The binder covers a mostly helical patch on a DUF559 domain-containing protein from Bacillota, where leucine and aromatic side chains lie among positively charged arginines and lysines.

Target sequence: MDKKYMMPEDRSLLEKAKELRSHMTQEERKLWYLFLRKHRFRFYRQKIIGHYICDFYCPQTRLVIELDGSQHYTEKELAYDMKRTAFLESCHIHVIRFYNGQVNLHFREVCIEIERTIKERIKE

Starting minibinder, 63 residues: SLDDYPPYEQKAILSAASSVADAYVNRAMREGSERYINIGLDALDSFFEMLEAVDEAIAEMEQ

This is the structural model for those sequences.
């Protein structure tokens, strides 16, 4: 992931990513401090990949983890998410998503699923 | 004041505080105490922000 993913508007994305890291949601903070920050593989918060800011990214396994607070999307939001996913998959990056409710009510199961995904990606 | 300590001592103090806050959050989550979860997470945010600054100071001393 070198300069080919750093467009001119990516400088304003850097500032937005910094803001998001300073104002993480409670669910993002739970997952970060209690699991991802302590993980044997390095995770980055609010990582810029191309034109997109991803909630969490592990470069070694090419894994993006997304937390989603909404189950109701506008058409614009849905189109943006589909375009983002297509771009990440074109970069051979796998995306897994969890709802905030899963983090809040099923935290252990979220961590187990992340670990299972990591183990499968390492085997491959 | 924490600023009165050398950077290596500041790092040790902040690391210990972060460990305590981590344990505090884990306990609050087991009890379902959302207010206390938030308090502990806010503390972790603060301690790791300070640790980042201390790590930069140590790196400058070691060049």
């Amino acid at each position: 992931m070198d300069k080919k993913y750093m467009m001119p508007e990516d400088r304003s994305l850097l500032e937005k990513a910094k803001e998001l890291r300073s104002h993480m949601t409670q669910e993002e903070r739970k997952l970060w401090y209690l699991f991802l920050r302590k993980h044997r593989f390095r995770f980055y918060r609010q990582k810029i990949i191309g034109h997109y800011i991803c909630d969490f990214y592990c470069p070694q396994t090419r894994l993006v983890i997304e937390l989603d607070g909404s189950q109701h999307y506008t058409e614009k939001e849905l189109a943006y998410d589909m375009k983002r996913t297509a771009f990440l998959e074109s970069c051979h990056i796998h995306v897994i998503r969890f709802y905030n409710g899963q983090v809040n009510l099923h935290f252990r199961e979220v961590c187990i699923e992340i670990e299972r995904t990591i183990k499968e990606r390492i085997k491959e | 004041s924490l600023d009165d300590y050398p950077p290596y001592e500041q790092k040790a103090i902040l690391s210990a505080a972060s460990s305590v806050a981590d344990a505090y959050v884990n306990r609050a989550m087991r009890e379902g105490s959302e207010r206390y979860i938030n308090i502990g997470l806010d503390a972790l945010d603060s301690f790791f922000e300070m640790l980042e600054a201390v790590d930069e100071a140590i790196a400058e001393m070691e060049q």

The structures here are computed rather than measured, so read every effect on binding as a prediction. Each trial mutates the parent, meaning the best design so far, and mutations are always in the binder.

## Trial 1: Two glutamines

Problem: What do L41->Q and D42->Q do in the binder's second helix?

Solution: The pair makes binding far less likely, by the model. In the parent, L41 rests against target R29 and K30, with a backbone hydrogen bond to R29, while D42 forms a salt bridge to that same arginine. The variant has no reliable placement, plausibly because glutamine supplies neither a greasy surface nor a negative charge.

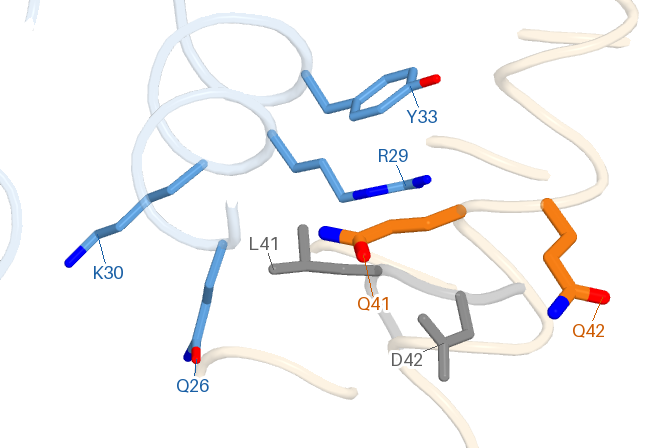
L41->Q and D42->Q near target R29 and K30, with old side chains gray, new ones orange and target residues blue. Here and below, any dashes link polar atoms that lie close in one sampled model; a bond that most other predictions lack is treated as absent in the text.

## Trial 2: Shorter nonpolar side chains

Problem: How does the binder fare with M29->L and F48->A?

Solution: With both, it is far less likely to bind, and the model cannot place it confidently. Binder M29, on the first helix, reaches target L34 and F107, while F48, on the second, meets target Y33 and R37. Shortening them may loosen the packing, though their effects cannot be separated.

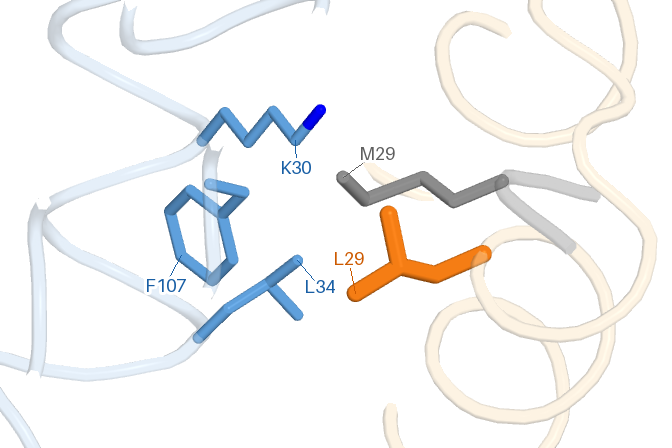
M29->L beside target K30, L34 and F107.

## Trial 3: Moving a charge

Problem: What if L41->E and D42->Q shift the negative charge by one position?

Solution: The model rates this combination far less likely to bind and finds no settled pose. An acid at 41 apparently cannot replace the leucine's packing and the neighboring salt bridge to target R29, despite the positive surroundings.

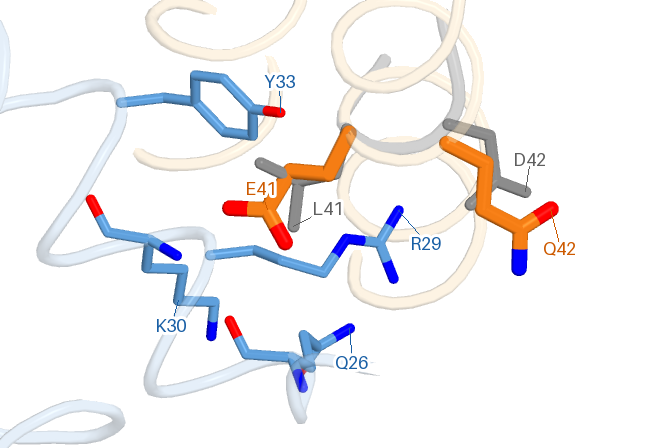
L41->E and D42->Q, overlaid on the parent's pose near target R29 and K30.

## Trial 4: An aromatic ring

Problem: Does L44->F suit the second helix?

Solution: Phenylalanine here leaves the design far less likely to bind, by the model. Binder L44 sits against target Y33. Aromatic rings often pair well, but this variant has no dependable pose, suggesting that a larger, stiffer side chain does not fit.

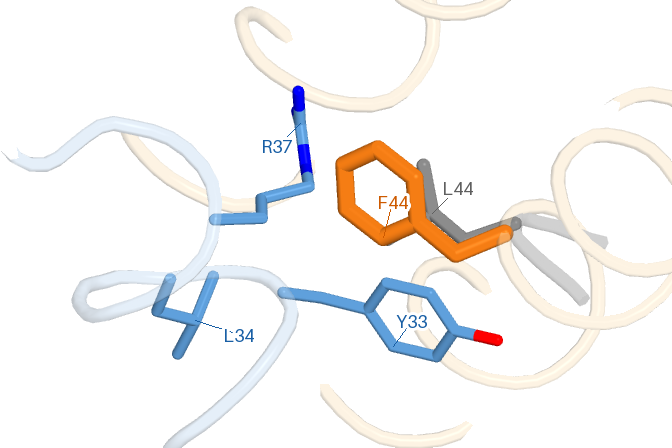
L44->F beside target Y33, L34 and R37.

## Trial 5: A ring and a glycine

Problem: What happens when L44->F comes with D45->G?

Solution: Together they make predicted binding far less likely, with no clear placement. Binder D45 forms a salt bridge with target R29 and both touches and hydrogen-bonds to target Y33. Glycine can do none of that side-chain work, but L44->F was already costly alone, so the glycine's share is unknown.

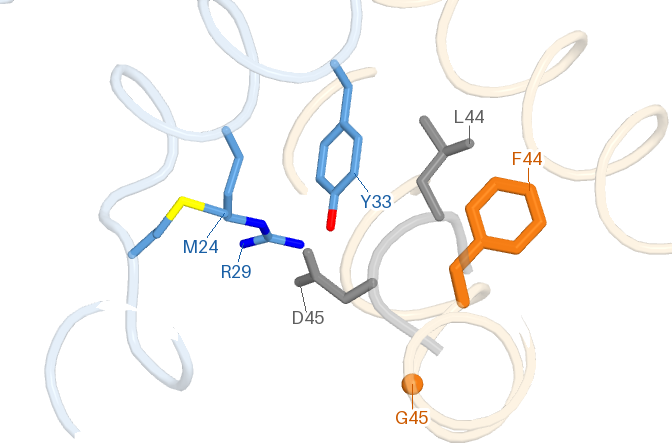
D45->G and L44->F, overlaid on the parent's pose near target R29 and Y33.

## Trial 6: Amide to arginine

Problem: What does N26->R do in the first helix?

Solution: The arginine variant is far more likely to bind, by the model, and becomes the parent. Binder N26 only grazed target L34, whereas R26 lies against it and hydrogen-bonds to its backbone. That longer reach seems to outweigh having a positive charge near target K38. Elsewhere, binder I37 gains contact with target K30.

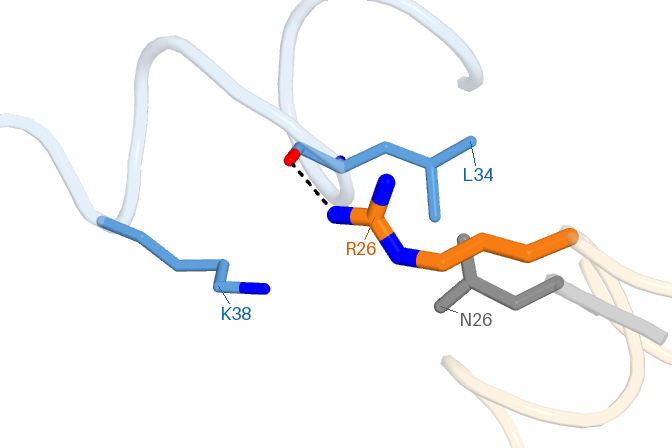
N26->R beside target L34 and K38.

## Trial 7: Threonine and lysine

Problem: How do D22->T and R26->K compare with the new parent?

Solution: By the model, this pair is less likely to bind. Binder D22 had a salt bridge to target K38, while T22 merely brushes that lysine and target L34. Binder K26 keeps the L34 packing and the like charge near K38, but loses the backbone hydrogen bond. Either loss could contribute.

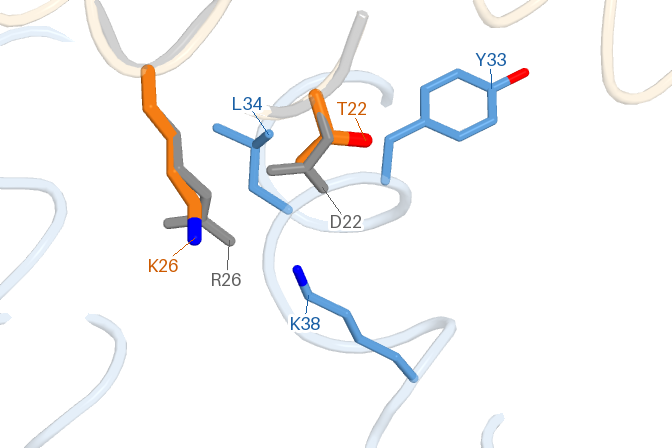
R26->K and D22->T near target Y33, L34 and K38.

## Trial 8: Lysine and glutamate

Problem: What comes of combining R26->K with M29->E?

Solution: Binding becomes far less likely with these two, and the model offers no trustworthy pose. Binder M29 nestles among target K30, L34 and F107, a largely nonpolar setting where glutamate would probably pay for shedding water. Losing the hydrogen bond from binder R26 may add to the cost.

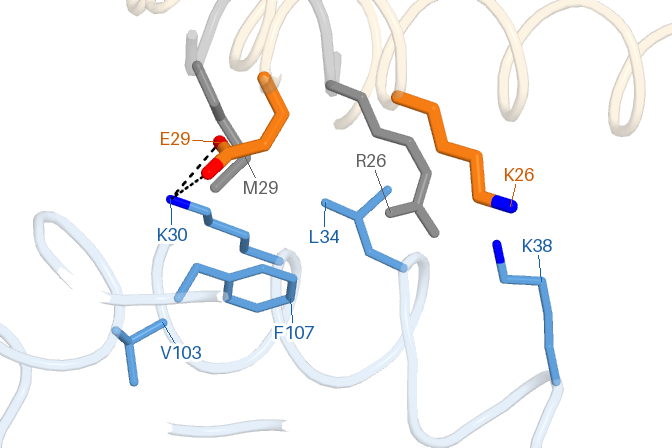
M29->E and R26->K near target K30, L34, K38 and F107.

## Trial 9: A charge on each helix

Problem: What is the effect of S19->D and Y36->K?

Solution: The model finds this variant more likely to bind, and both mutations carry forward. Neither position touches the target consistently, before or after, so the contacts do not explain the gain.

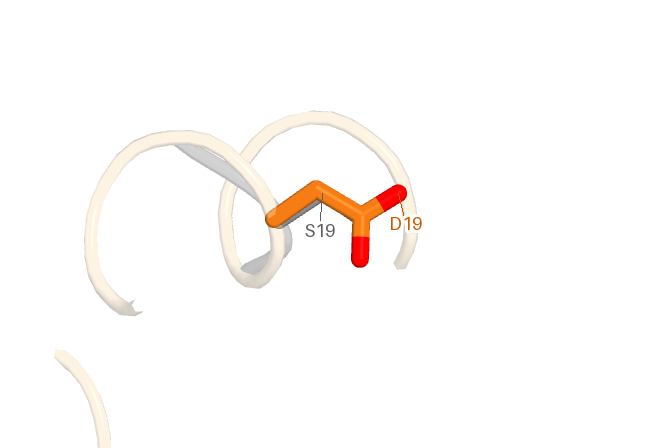
S19->D, with no target residue close enough to draw.

## Trial 10: Leucine to proline

Problem: How does the design respond to L44->P?

Solution: Proline makes it far less likely to bind, by the model, and its placement becomes uncertain. The mutation removes the leucine that lay against target Y33. Proline also lacks the backbone NH that a helix uses for hydrogen bonding, so it may displace neighboring contacts.

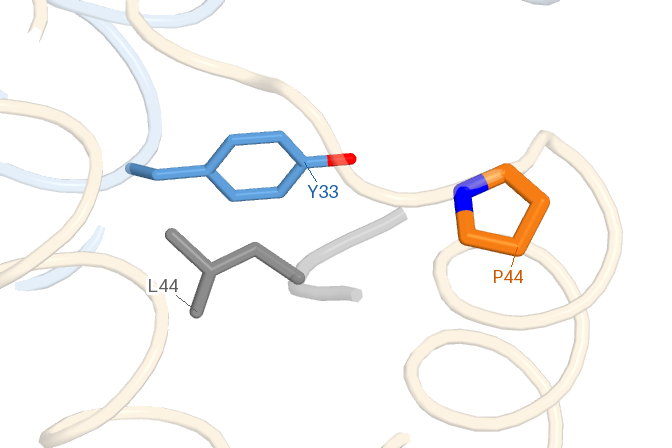
L44->P, overlaid on the parent's pose beside target Y33.

## Trial 11: Two turns apart

Problem: What do D22->P and M29->L do together?

Solution: They give a design that is far less likely to bind, with no convincing modeled pose. In the parent, D22 touches target L34 and pairs with K38, while binder M29 contacts target K30, L34 and F107. Proline may distort the helix, and branched leucine may fit less well than flexible methionine, but neither is tested alone.

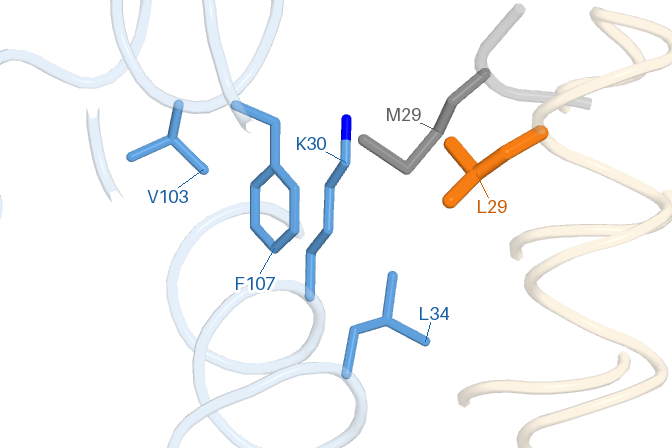
M29->L among target K30, L34, V103 and F107.

## Trial 12: Relocating an acid

Problem: What if S15->E adds an acid while D22->V removes one?

Solution: This exchange is more likely to bind, by the model, and becomes the parent. Binder S15 had no lasting contact, but E15 forms salt bridges with target R37 and K38. Binder V22 keeps the packing on target L34, and binder D19 takes over its salt bridge to K38.

Elsewhere, binder F48 gains target W32 and R45, and binder R26 no longer sits close to target K38. The acids may now line up better with the target's positive loop, though neither mutation earns sole credit.

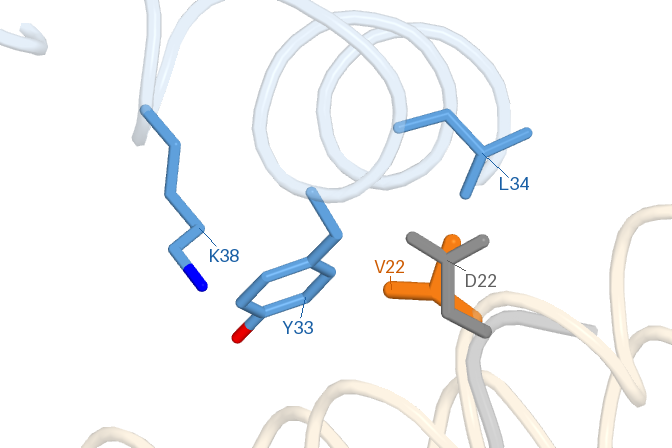
D22->V beside target Y33, L34 and K38.

## Trial 13: Amides for hydrocarbons

Problem: How do I37->Q and L41->Q fare?

Solution: The double glutamine is far less likely to bind, according to the model, and finds no firm pose. Binder I37 only skims target Q26 and K30 in this parent, whereas L41 presses against both and against target R29. Losing the leucine is therefore the stronger suspect.

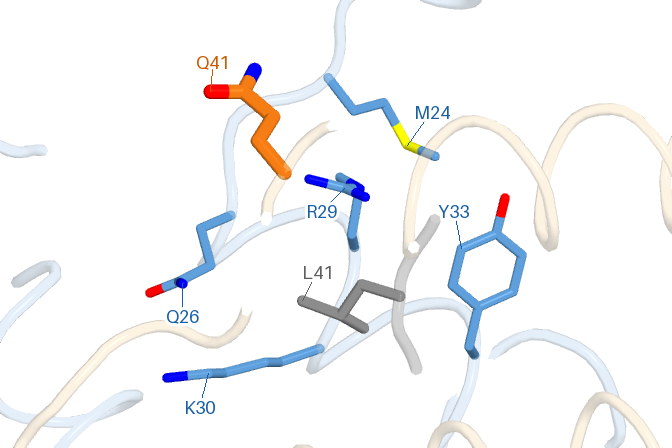
L41->Q, overlaid on the parent's pose near target Q26, R29 and K30.

## Trial 14: Serine and valine

Problem: What follows from D19->S with L41->V?

Solution: By the model, these mutations make binding far less likely and leave the pose unresolved. Serine cannot keep binder D19's salt bridge to target K38. Valine is nonpolar but shorter than leucine, and may not span target Q26, R29 and K30. Either change could be responsible.

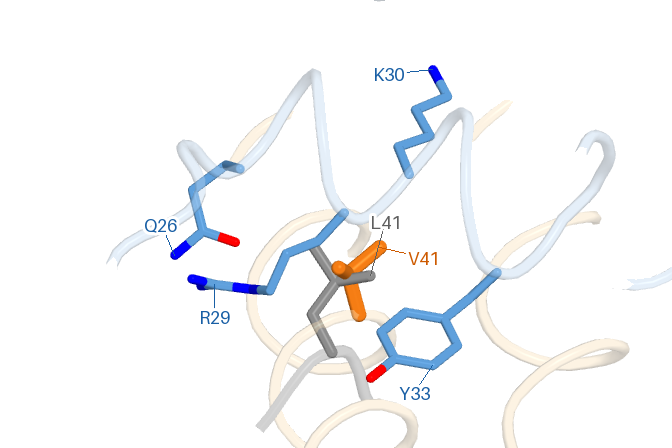
L41->V near target Q26, R29, K30 and Y33.

## Trial 15: Threonine and aspartate

Problem: Where do E15->T and F48->D leave the design?

Solution: With this pair it is about as likely to bind, by the model, so the parent stays. Binder T15 loses the salt bridges to target R37 and K38. Binder D48 gives up the ring's broad packing but still touches target Y33 and forms a salt bridge with target R45. Binder S18 also gains a hydrogen bond to target R37, so gains may offset losses.

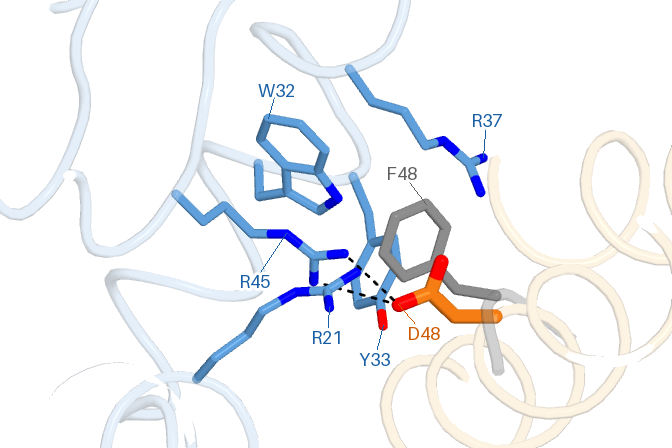
F48->D among target W32, Y33, R37 and R45.

## Trial 16: Redistributing bulk

Problem: What happens with F48->V and L51->W?

Solution: The model judges this variant roughly as likely to bind as the parent, which is kept. Binder V48 retains target Y33 and R37 but loses W32 and R45. Binder W51, like the leucine before it, scarcely reaches target R37. A ring at 48 appears dispensable in this setting.

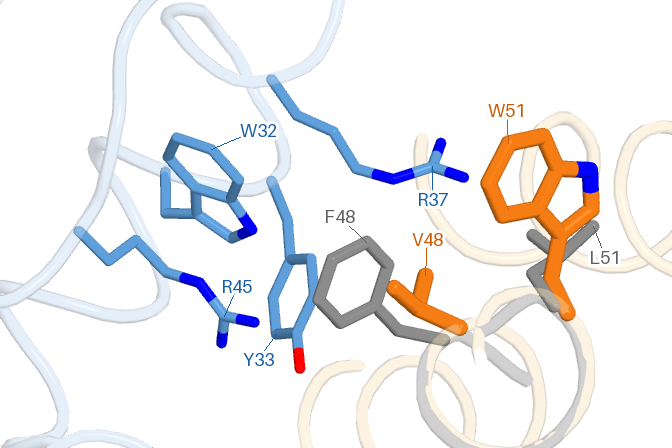
F48->V and L51->W near target W32, Y33, R37 and R45.

## Trial 17: Isoleucine to aspartate

Problem: What does I37->D do on its own?

Solution: The aspartate variant is far less likely to bind, by the model, and cannot be placed reliably. Binder I37's glancing contacts with target Q26 and K30 do not explain so large an effect. Aspartate may destabilize the helix or repel nearby binder acids such as E34.

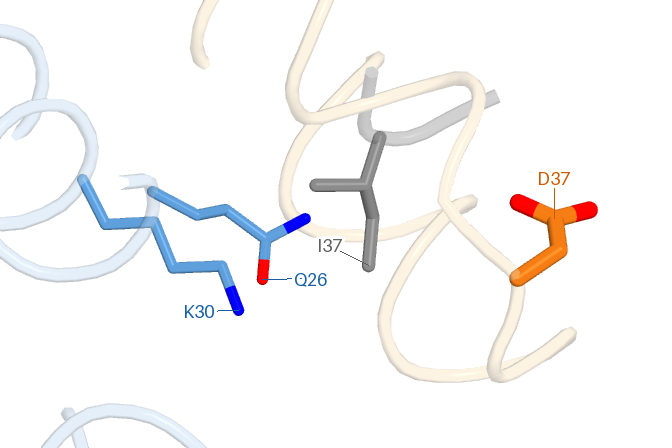
I37->D, overlaid on the parent's pose near target Q26 and K30.

## What the predictions favor

The best design comes from trial 12. It carries S15->E, S19->D, D22->V, N26->R and Y36->K, has a confidently modeled interface, and is predicted to be far more likely to bind than the start.

Final sequence: SLDDYPPYEQKAILEAASDVAVAYVRRAMREGSERKINIGLDALDSFFEMLEAVDEAIAEMEQ

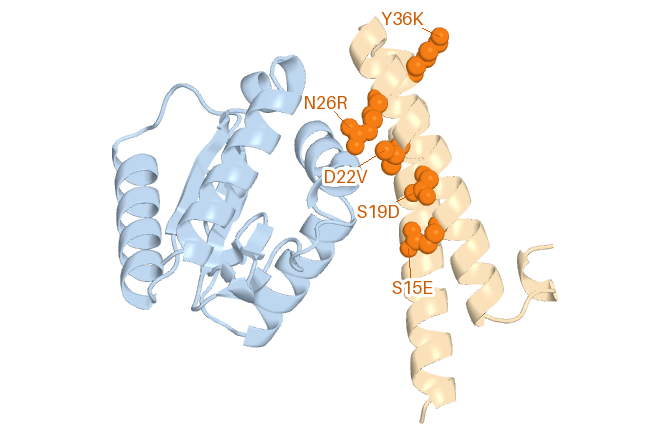
The final complex, with the target pale blue, the binder pale orange and side chains that differ from the start as orange spheres.

On the binder's first helix, the predictions favor acids at 15 and 19 facing the target's R37 and K38 loop, followed by nonpolar V22, V25 and M29 around target L34. Arginine at 26, which reaches that leucine's backbone, gives the clearest single gain.

On the second helix, they favor leucine at 41 against target Q26, R29 and K30, and leucine at 44 against target Y33. Binder acids at 42 and 45 pair with target R29. Binder E34 and N38 hydrogen-bond to target Q26, and binder E52 pairs with target R45, though no trial varies those three. Position 48 is more permissive, accepting valine or aspartate alongside a second mutation.

The predictions argue against phenylalanine or proline at 44 and aspartate at 37. Every variant replacing binder M29 or L41 also fares far worse, though always with another mutation present. For this positive surface, the model favors acids that reach its charges while leaving the closely fitted nonpolar contacts intact.